# Mutating a minibinder against a Methanoplanus GON domain-containing protein

The site on this GON domain-containing protein from Methanoplanus posed a mixed chemical problem. Charged side chains lay among tyrosine, valine and proline surfaces, while glycine-containing loops offered mostly backbone. A binder had to cover the nonpolar patches without leaving nearby polar groups unpaired.

Target sequence, possibly one domain of the protein: MKDSEFTSYCGLYCPDCIHFRNNHSPVAYQLKKELGRADFFKYSSVRSHPVPEYEDFDKFIAVLDRLIAHQCRYGCRKVGSCIYSGGEPCPVVRCCQEKGYSGCWECENFRDCDKFDVIRKFCGESNVKNLELIKIYGPEKWVEKRHPFYRWD

Starting 84-residue minibinder: GKVEELLEKYSDLFTPEAIKIFRKADKNMEKYGKPYTNGNANLRALKDIGLPEEDAVKLVDALVDGKMSYEEFIEKAAEVKKAQ

Predicted starting complex, target first:
Amino acid sequence: MKDSEFTSYCGLYCPDCIHFRNNHSPVAYQLKKELGRADFFKYSSVRSHPVPEYEDFDKFIAVLDRLIAHQCRYGCRKVGSCIYSGGEPCPVVRCCQEKGYSGCWECENFRDCDKFDVIRKFCGESNVKNLELIKIYGPEKWVEKRHPFYRWD
Amino acid sequence: GKVEELLEKYSDLFTPEAIKIFRKADKNMEKYGKPYTNGNANLRALKDIGLPEEDAVKLVDALVDGKMSYEEFIEKAAEVKKAQ
């Protein structure tokens, strides 16, 4: 896996992302499958009185379905989008391509770019910290210098 | 266009959510070009219509790698779904 291929335009690193690592999707799928084998959809309805949590079983399955569906296989350099752009063309990728940038680290104003507002809820300042490292070390060597997970705050 | 005709043709094989994704992907590729295949969204759509993971991945990889047109992608998705 080439680090530069998965170093996003905005500075997020796909292998650090829970949706790209995709550890939750196959586990959620297997759990749903095993619950189906046990006919747990019916069981939860007949046992809801002594086990009130089973009243929420449909909601639990809806969450599992979302976890199964929420995966990224491709980075934005390949497909112009990711899960954080909702599958739409990413405004950050479009901006960089229009300006001829390989990534936001080439932009003078990346530190307060309002195009990052949508991802700050998920990663705080992680992408900006990564962009500083990419600017210093380049897209091929910055990865070993990074903090290896996103900050939520 | 041709993709919309295919979505109508195969409407009983696909889900409303998958059709919505396919229409949006077609529109985005027309407007922004082939790099904007919405590959991650197309993978979700194929899983939503019930394709096994392995089959869905093969089709979307081929689309993203430029080995098939979007029309061919929709046709092949319908073929795999029918074979189930």
């Amino acid at each position: 896996m080439k680090d530069s291929e998965f170093t996003s335009y905005c500075g997020l690193y796909c292998p650090d992302c829970i949706h790209f690592r995709n550890n939750h999707s196959p586990v959620a799928y297997q759990l749903k499958k095993e619950l189906g084998r046990a006919d747990f959809f019916k069981y939860s309805s007949v046992r809801s009185h002594p086990v009130p949590e089973y009243e929420d079983f449909d909601k639990f399955i809806a969450v599992l379905d979302r976890l199964i569906a929420h995966q990224c296989r491709y980075g934005c350099r390949k497909v112009g989008s990711c899960i954080y752009s909702g599958g739409e063309p990413c405004p950050v990728v479009r901006c960089c391509q229009e300006k001829g940038y390989s990534g936001c680290w080439e932009c003078e104003n990346f530190r307060d770019c309002d195009k990052f507002d949508v991802i700050r809820k998920f990663c705080g300042e992680s992408n900006v910290k990564n962009l500083e490292l990419i600017k210093i070390y380049g897209p091929e060597k910055w990865v070993e210098k990074r903090h290896p997970f996103y900050r939520w705050d | 266009g041709k993709v919309e005709e295919l979505l109508e043709k195969y409407s009983d094989l696909f889900t409303p959510e998958a059709i919505k994704i396919f229409r949006k992907a077609d529109k985005n590729m027309e407007k922004y070009g082939k790099p904007y295949t919405n590959g991650n969204a197309n993978l979700r759509a194929l899983k939503d219509i019930g394709l096994p993971e392995e089959d869905a991945v093969k089709l979307v990889d081929a689309l993203v790698d430029g080995k098939m047109s979007y029309e061919e992608f929709i046709e092949k998705a319908a073929e795999v779904k029918k074979a189930q």

Nothing was measured: all structures and effects on binding were computed predictions. A script chose the mutations, and each design was made from and compared with the best so far, called the reference. Residues belong to the binder unless assigned to the target.

## Design 1: p.Tyr32Asp and p.Leu43Ile

With p.Tyr32Asp and p.Leu43Ile in place, the binder was predicted to bind less well. In helix 2, Tyr32 had rested against target Pro89 and Arg94; aspartate instead formed a salt bridge with that arginine, which also gained a like-charged neighbour in Lys31. Ile43 in helix 3 kept contact with target Arg73 and reached target Tyr74, while Asn40 lost its packing there. The ion pair may not have repaid the lost aromatic surface.

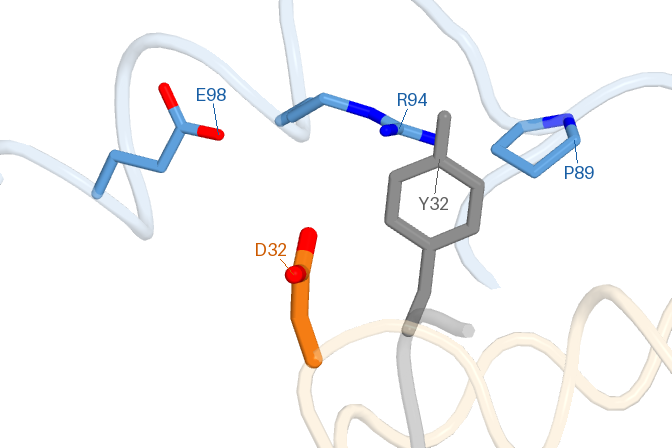
The p.Tyr32Asp site, with the old side chain gray, the new one orange, and target Pro89, Arg94 and Glu98 blue. The close-ups each come from a single predicted structure, whose polar contacts are dashed; the description keeps to bonds found in a majority of the models.

## Design 2: p.Asn38Glu and p.Asn40Pro

The prediction for p.Asn38Glu with p.Asn40Pro was a large loss in affinity. Loop residue Asn38 had hydrogen-bonded to the backbone of target Gly87, and Asn40 in helix 3 to that of target Arg73 and Tyr74. The mutant could not be placed reliably. Neither new side chain can donate a hydrogen bond, which may have mattered against exposed backbone.

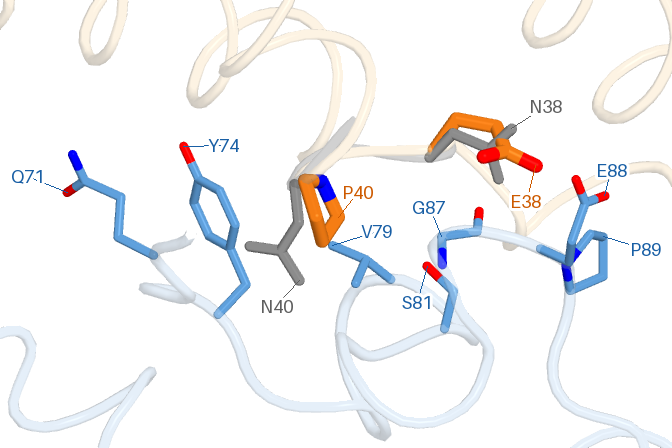
Mutations p.Asn40Pro and p.Asn38Glu, with target residues including Tyr74, Ser81 and Gly87.

## Design 3: p.Tyr32Thr and p.Gly39Asp

For p.Tyr32Thr and p.Gly39Asp, modelled binding was greatly weakened relative to the reference. No dependable complex emerged. Gly39, at the start of helix 3, had grazed target Tyr74 and Val79, so aspartate may have forced charge into a tight, nonpolar space. Threonine also removed the ring that had covered target Pro89.

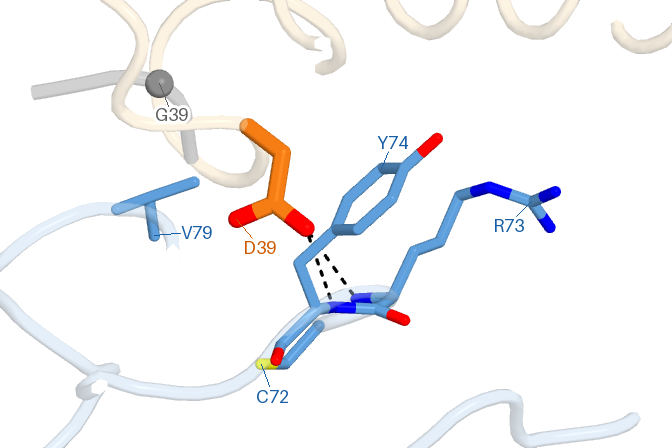
Mutation p.Gly39Asp, with target Cys72, Arg73, Tyr74 and Val79.

## Design 4: p.Lys47Asn and p.Val60Trp

Carrying p.Lys47Asn and p.Val60Trp, the binder was expected to bind more weakly. Shortening Lys47 in helix 3 removed its hydrogen bond to target Gln71. In helix 4, Val60 had lain against target Tyr74, whereas tryptophan met target Arg73. The binder shifted, perhaps to accommodate the larger ring, and despite new contacts elsewhere, Tyr36 lost its packing against target Gly80 and Arg94.

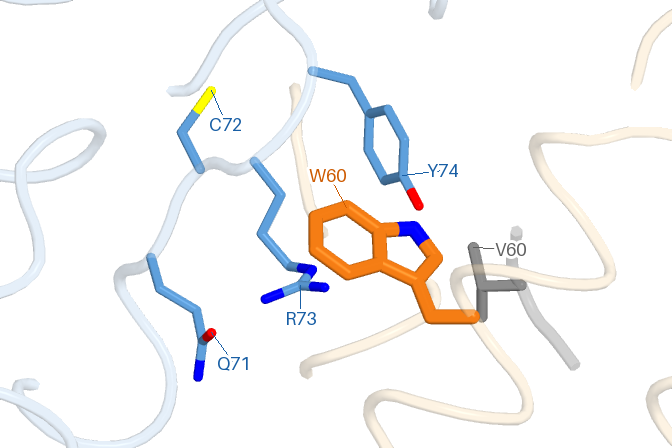
Mutation p.Val60Trp, with target Gln71, Cys72, Arg73 and Tyr74.

## Design 5: p.Ala41Ile and p.Asp65Thr

The computed effect of p.Ala41Ile with p.Asp65Thr was a large drop in affinity. Ile41 in helix 3 only brushed target Gly87, as alanine had, while Thr65 in helix 4 gave up the salt bridge to target Lys78. Arg44 also came near the like-charged target Arg66, and Asn40 lost packing against target Tyr74. Poorer charge pairing was a plausible cause, although neither mutation was tested alone.

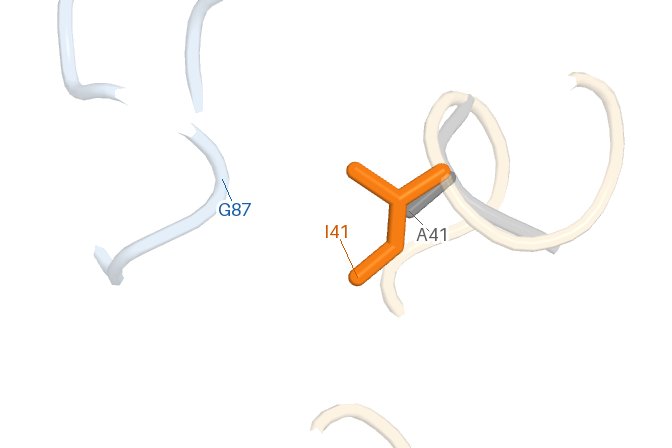
Mutation p.Ala41Ile, with target Gly87.

## Design 6: p.Arg44Gln and p.Asp61Arg

For p.Arg44Gln and p.Asp61Arg, predicted binding fell far below the reference. The binder's position became uncertain. Asp61 in helix 4 had formed a salt bridge with target Arg73 and hydrogen bonds with target Tyr74, so reversing its charge probably introduced repulsion. Any effect of changing Arg44, which had touched target Ala69 from helix 3, could not be separated out.

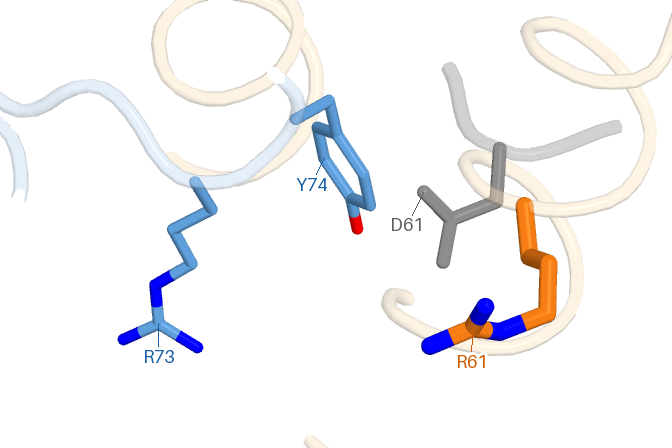
Mutation p.Asp61Arg, with target Arg73 and Tyr74.

## Design 7: p.Pro35Arg and p.Asn42Leu

With p.Pro35Arg and p.Asn42Leu in place, the binder was predicted to bind better. Loop residue Pro35 had only skimmed the target; arginine lay against target Val79 and Gly80 and hydrogen-bonded to target Tyr9. Its long aliphatic stem and polar tip appeared to suit this mixed surface. Tyr36 and Asn38 also gained packing against target Gln97 and Gly87, respectively. Position 42 in helix 3 made no lasting target contact before or after, though leucine could have helped indirectly. Both mutations were carried forward in the new reference.

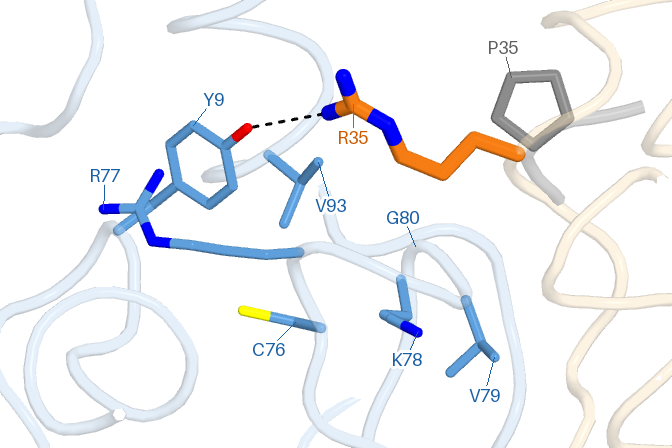
Mutation p.Pro35Arg, with target residues including Tyr9, Val79 and Gly80.

## Design 8: p.Asn40Val and p.Val64Met

The prediction for p.Asn40Val with p.Val64Met was a steep loss in affinity. No reliable binding arrangement was found. Like proline earlier, valine lacked the amide with which Asn40 had bonded to the target backbone. The longer methionine in helix 4 might also have fitted poorly where Val64 had nestled among target Tyr74, Lys78 and Val79.

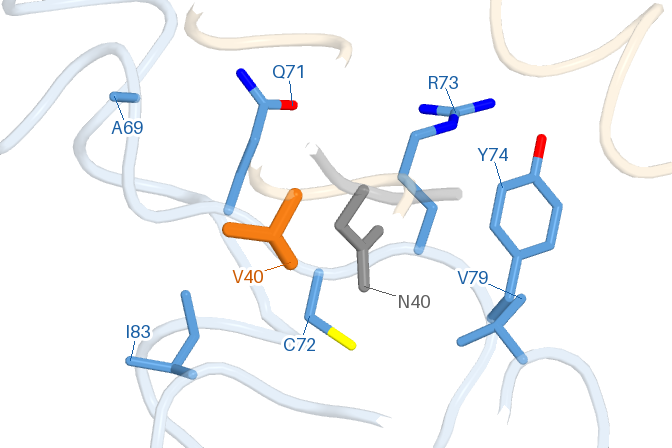
Mutation p.Asn40Val, with target residues including Cys72, Arg73 and Tyr74.

## Design 9: p.Asn28Arg and p.Arg44Met

For p.Asn28Arg and p.Arg44Met, modelled binding was weakened relative to the reference. Arg28 in helix 2 preserved contact with target Pro89, reached target Glu88 and hydrogen-bonded to the backbone of target Gly87. Met44 still touched target Ala69. However, Arg35 lost its bond to target Tyr9, and Tyr36 its packing against target Val93 and Gln97, suggesting that the local gains came at the loop's expense.

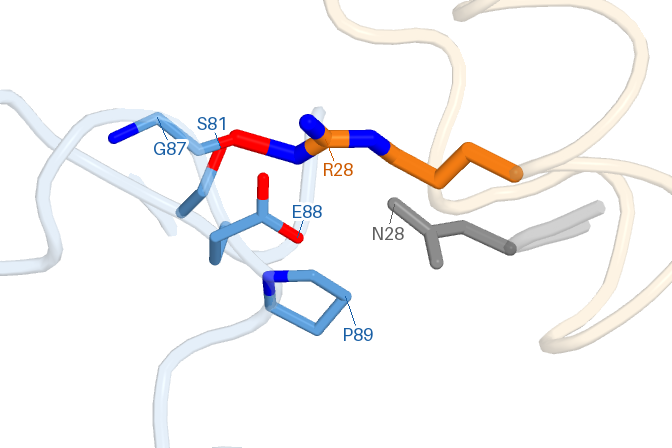
Mutation p.Asn28Arg, with target Ser81, Gly87, Glu88 and Pro89.

## Design 10: p.Thr37Phe and p.Gly39Pro

With p.Thr37Phe and p.Gly39Pro, the binder was expected to bind far less well. Loop residue Thr37 and nearby Gly39 had both lightly touched target Val79. Larger residues may have crowded this junction, or proline may have restricted its backbone, but the complex was too uncertain to tell.

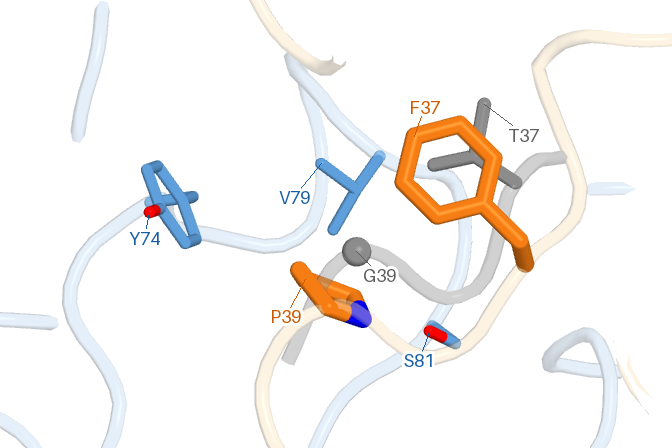
Mutations p.Gly39Pro and p.Thr37Phe, with target Tyr74, Val79 and Ser81.

## Design 11: p.Tyr32Gly and p.Asn38His

The computed result of p.Tyr32Gly with p.Asn38His was a large loss in affinity. The mutant had no well-defined placement. Glycine removed the side chain covering target Pro89 and Arg94. Histidine can form hydrogen bonds, but its ring may not have matched the geometry with which Asn38 had bridged target Ser81 and Gly87.

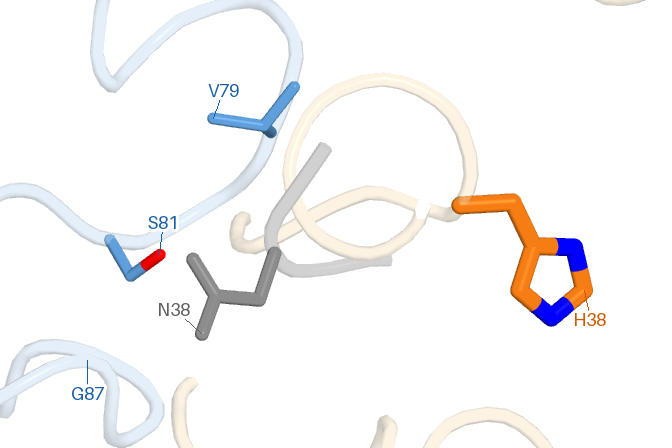
Mutation p.Asn38His, overlaid on the earlier design's pose, with target Val79, Ser81 and Gly87.

## Design 12: p.Asn38Tyr and p.Asp61Gln

For p.Asn38Tyr and p.Asp61Gln, predicted binding was much weaker than in the reference. The new contacts could not be assigned with confidence. Tyrosine was probably too large to replace Asn38 beside target Ser81 and Gly87, and neutral glutamine could not reproduce the salt bridge from Asp61 to target Arg73.

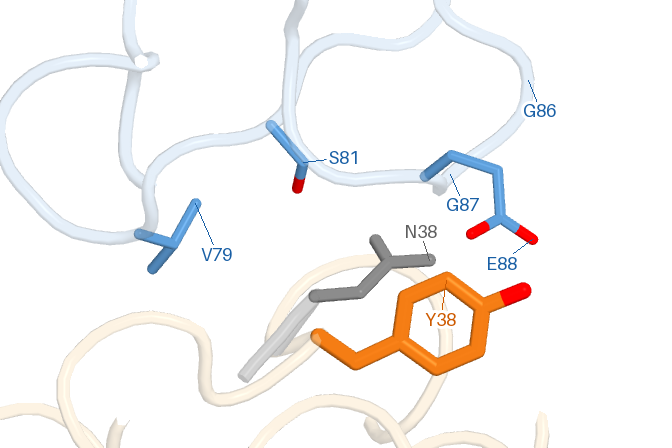
Mutation p.Asn38Tyr, with target residues including Ser81, Gly87 and Glu88.

## Design 13: p.Lys20Glu and p.Lys82Arg

Carrying p.Lys20Glu and p.Lys82Arg, the binder was predicted to bind more tightly. Neither position 20 in helix 2 nor position 82 in helix 5 touched the target consistently, before or after mutation, so contacts did not explain the gain. This design became the reference.

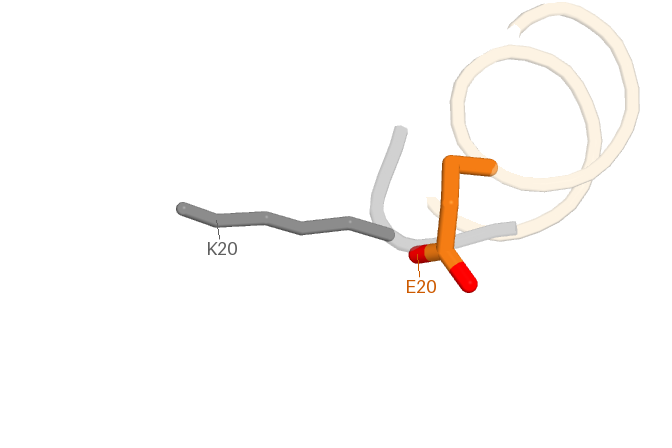
Mutation p.Lys20Glu, with no target residue near enough to be drawn.

## Design 14: p.Asn28Phe and p.Leu43Phe

The prediction for p.Asn28Phe with p.Leu43Phe was a sharp fall in affinity. Phe28 kept contact with target Pro89 and added target Glu88, while Phe43 stayed against target Arg73. Elsewhere, Lys24 lost its salt bridge to target Glu88, and Arg35 its contacts with target Tyr9 and Val79. The added bulk seemed to disturb other parts of the interface.

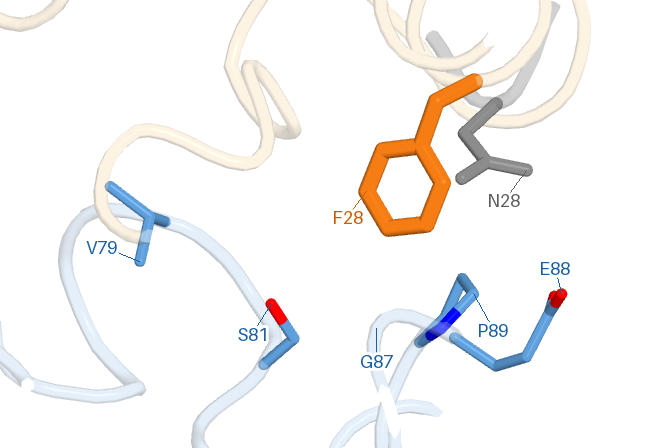
Mutation p.Asn28Phe, with target residues including Glu88 and Pro89.

## Design 15: p.Thr37Phe and p.Leu51Ile

For p.Thr37Phe and p.Leu51Ile, computed binding was greatly weakened relative to the reference. Phe37 pressed against target Val79, which threonine had only grazed, but Arg35 and Val64 both lost contact with it. The ring may have displaced the valine's existing partners. Loop position 51 remained without a stable target contact, although an effect on the binder's fold was possible.

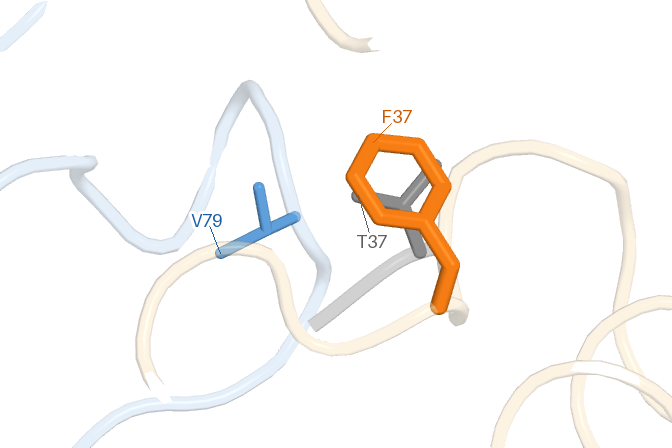
Mutation p.Thr37Phe, with target Val79.

## Design 16: p.Asn28Val and p.Arg35Lys

With p.Asn28Val and p.Arg35Lys in place, the binder was expected to bind less well. Val28 touched target Pro89 as asparagine had. Lys35 kept the positive charge but lay against target Gln97 instead of target Tyr9, Val79 and Gly80. This suggested that arginine's reach and hydrogen-bonding geometry mattered beyond its charge.

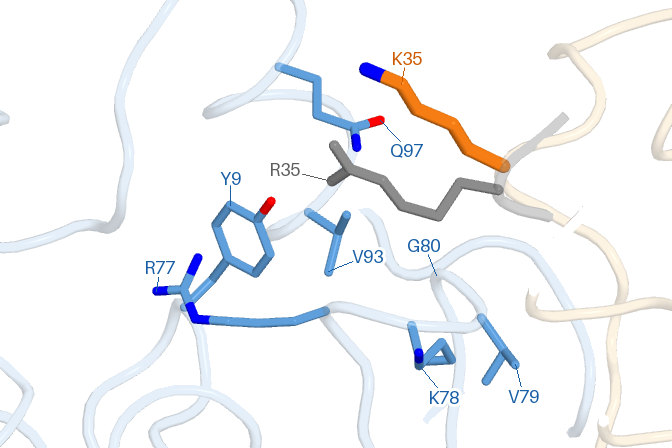
Mutation p.Arg35Lys, with target residues including Tyr9, Val79, Gly80 and Gln97.

## Design 17: p.Asn38Phe and p.Val60Tyr

The modelled effect of p.Asn38Phe with p.Val60Tyr was a large loss in affinity. Phe38 lost the hydrogen bonds to target Ser81 and Gly87 and made only glancing contacts, while Tyr60 extended from target Tyr74 onto target Arg73. The binder moved, gaining contacts with target Ile68 and Tyr29 but separating Arg35 from target Tyr9, Val79 and Gly80. Either ring could have driven the shift.

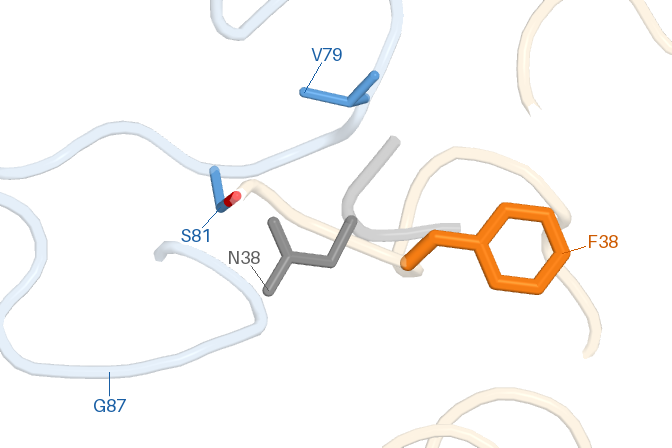
Mutation p.Asn38Phe, with target Val79, Ser81 and Gly87.

## Design 18: p.Lys24Phe and p.Asp61Val

For p.Lys24Phe and p.Asp61Val, predicted binding dropped far below the reference. No trustworthy complex was obtained. Nonpolar side chains could replace neither the salt bridge from Lys24 in helix 2 to target Glu88 nor that from Asp61 to target Arg73, probably leaving those target charges unpaired.

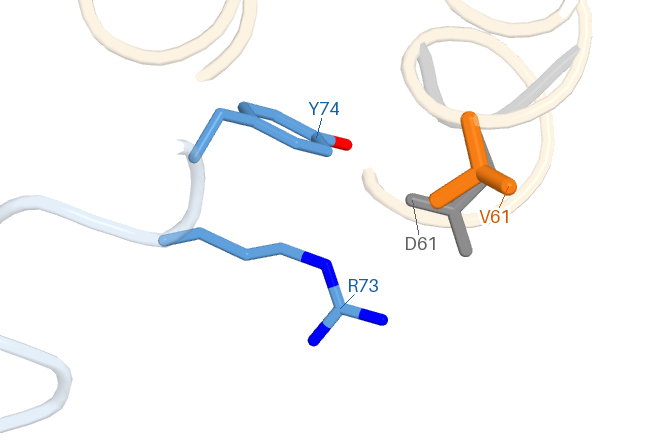
Mutation p.Asp61Val, overlaid on the earlier design's pose, with target Arg73 and Tyr74.

## The final design

Design 13 was the best overall, carrying p.Lys20Glu, p.Pro35Arg, p.Asn42Leu and p.Lys82Arg. It was predicted to bind far better than the starting binder, and its interface was modelled with confidence.

Final sequence: GKVEELLEKYSDLFTPEAIEIFRKADKNMEKYGKRYTNGNALLRALKDIGLPEEDAVKLVDALVDGKMSYEEFIEKAAEVKRAQ

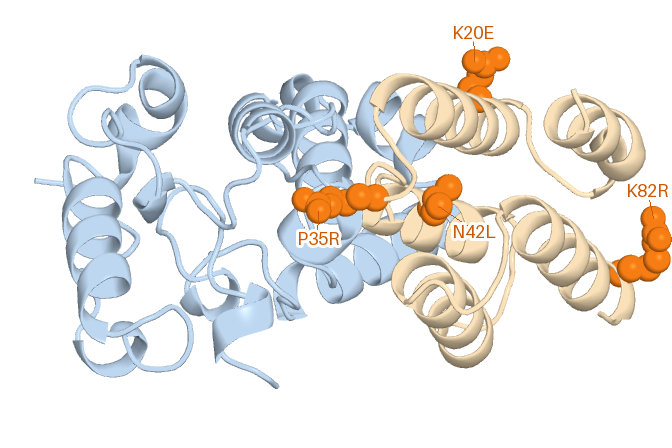
The final complex, with the target pale blue, the binder pale orange and side chains that differ from the start as orange spheres.

## What the predictions favored

The predictions favored compact amides at positions 38 and 40, where asparagines bonded to the target's loop backbone, and an acidic residue at 61, where aspartate engaged target Arg73 and Tyr74. Every design that altered one of these fared far worse, though always alongside another mutation. Complementary charges completed the polar interface, with Lys24 facing target Glu88 and Asp65 facing target Lys78.

At position 35, the favored designs carried arginine rather than proline or lysine, spanning target Val79 and Gly80 to reach target Tyr9. Aromatic Tyr32 and Tyr36 covered the patch around target Pro89 and Arg94, although Tyr36 was never varied. Modest aliphatic side chains at 43, 57 (also unvaried), 60 and 64 lined target Arg73, Tyr74 and Val79.

The predictions disfavored designs that replaced Gly39, removed salt bridges, or put aromatic bulk at 28, 37, 38, 43 or 60. Larger side chains often gained a local contact while others were lost, so the preferred binders were those that kept the loop from Arg35 to Asn38 seated against the target.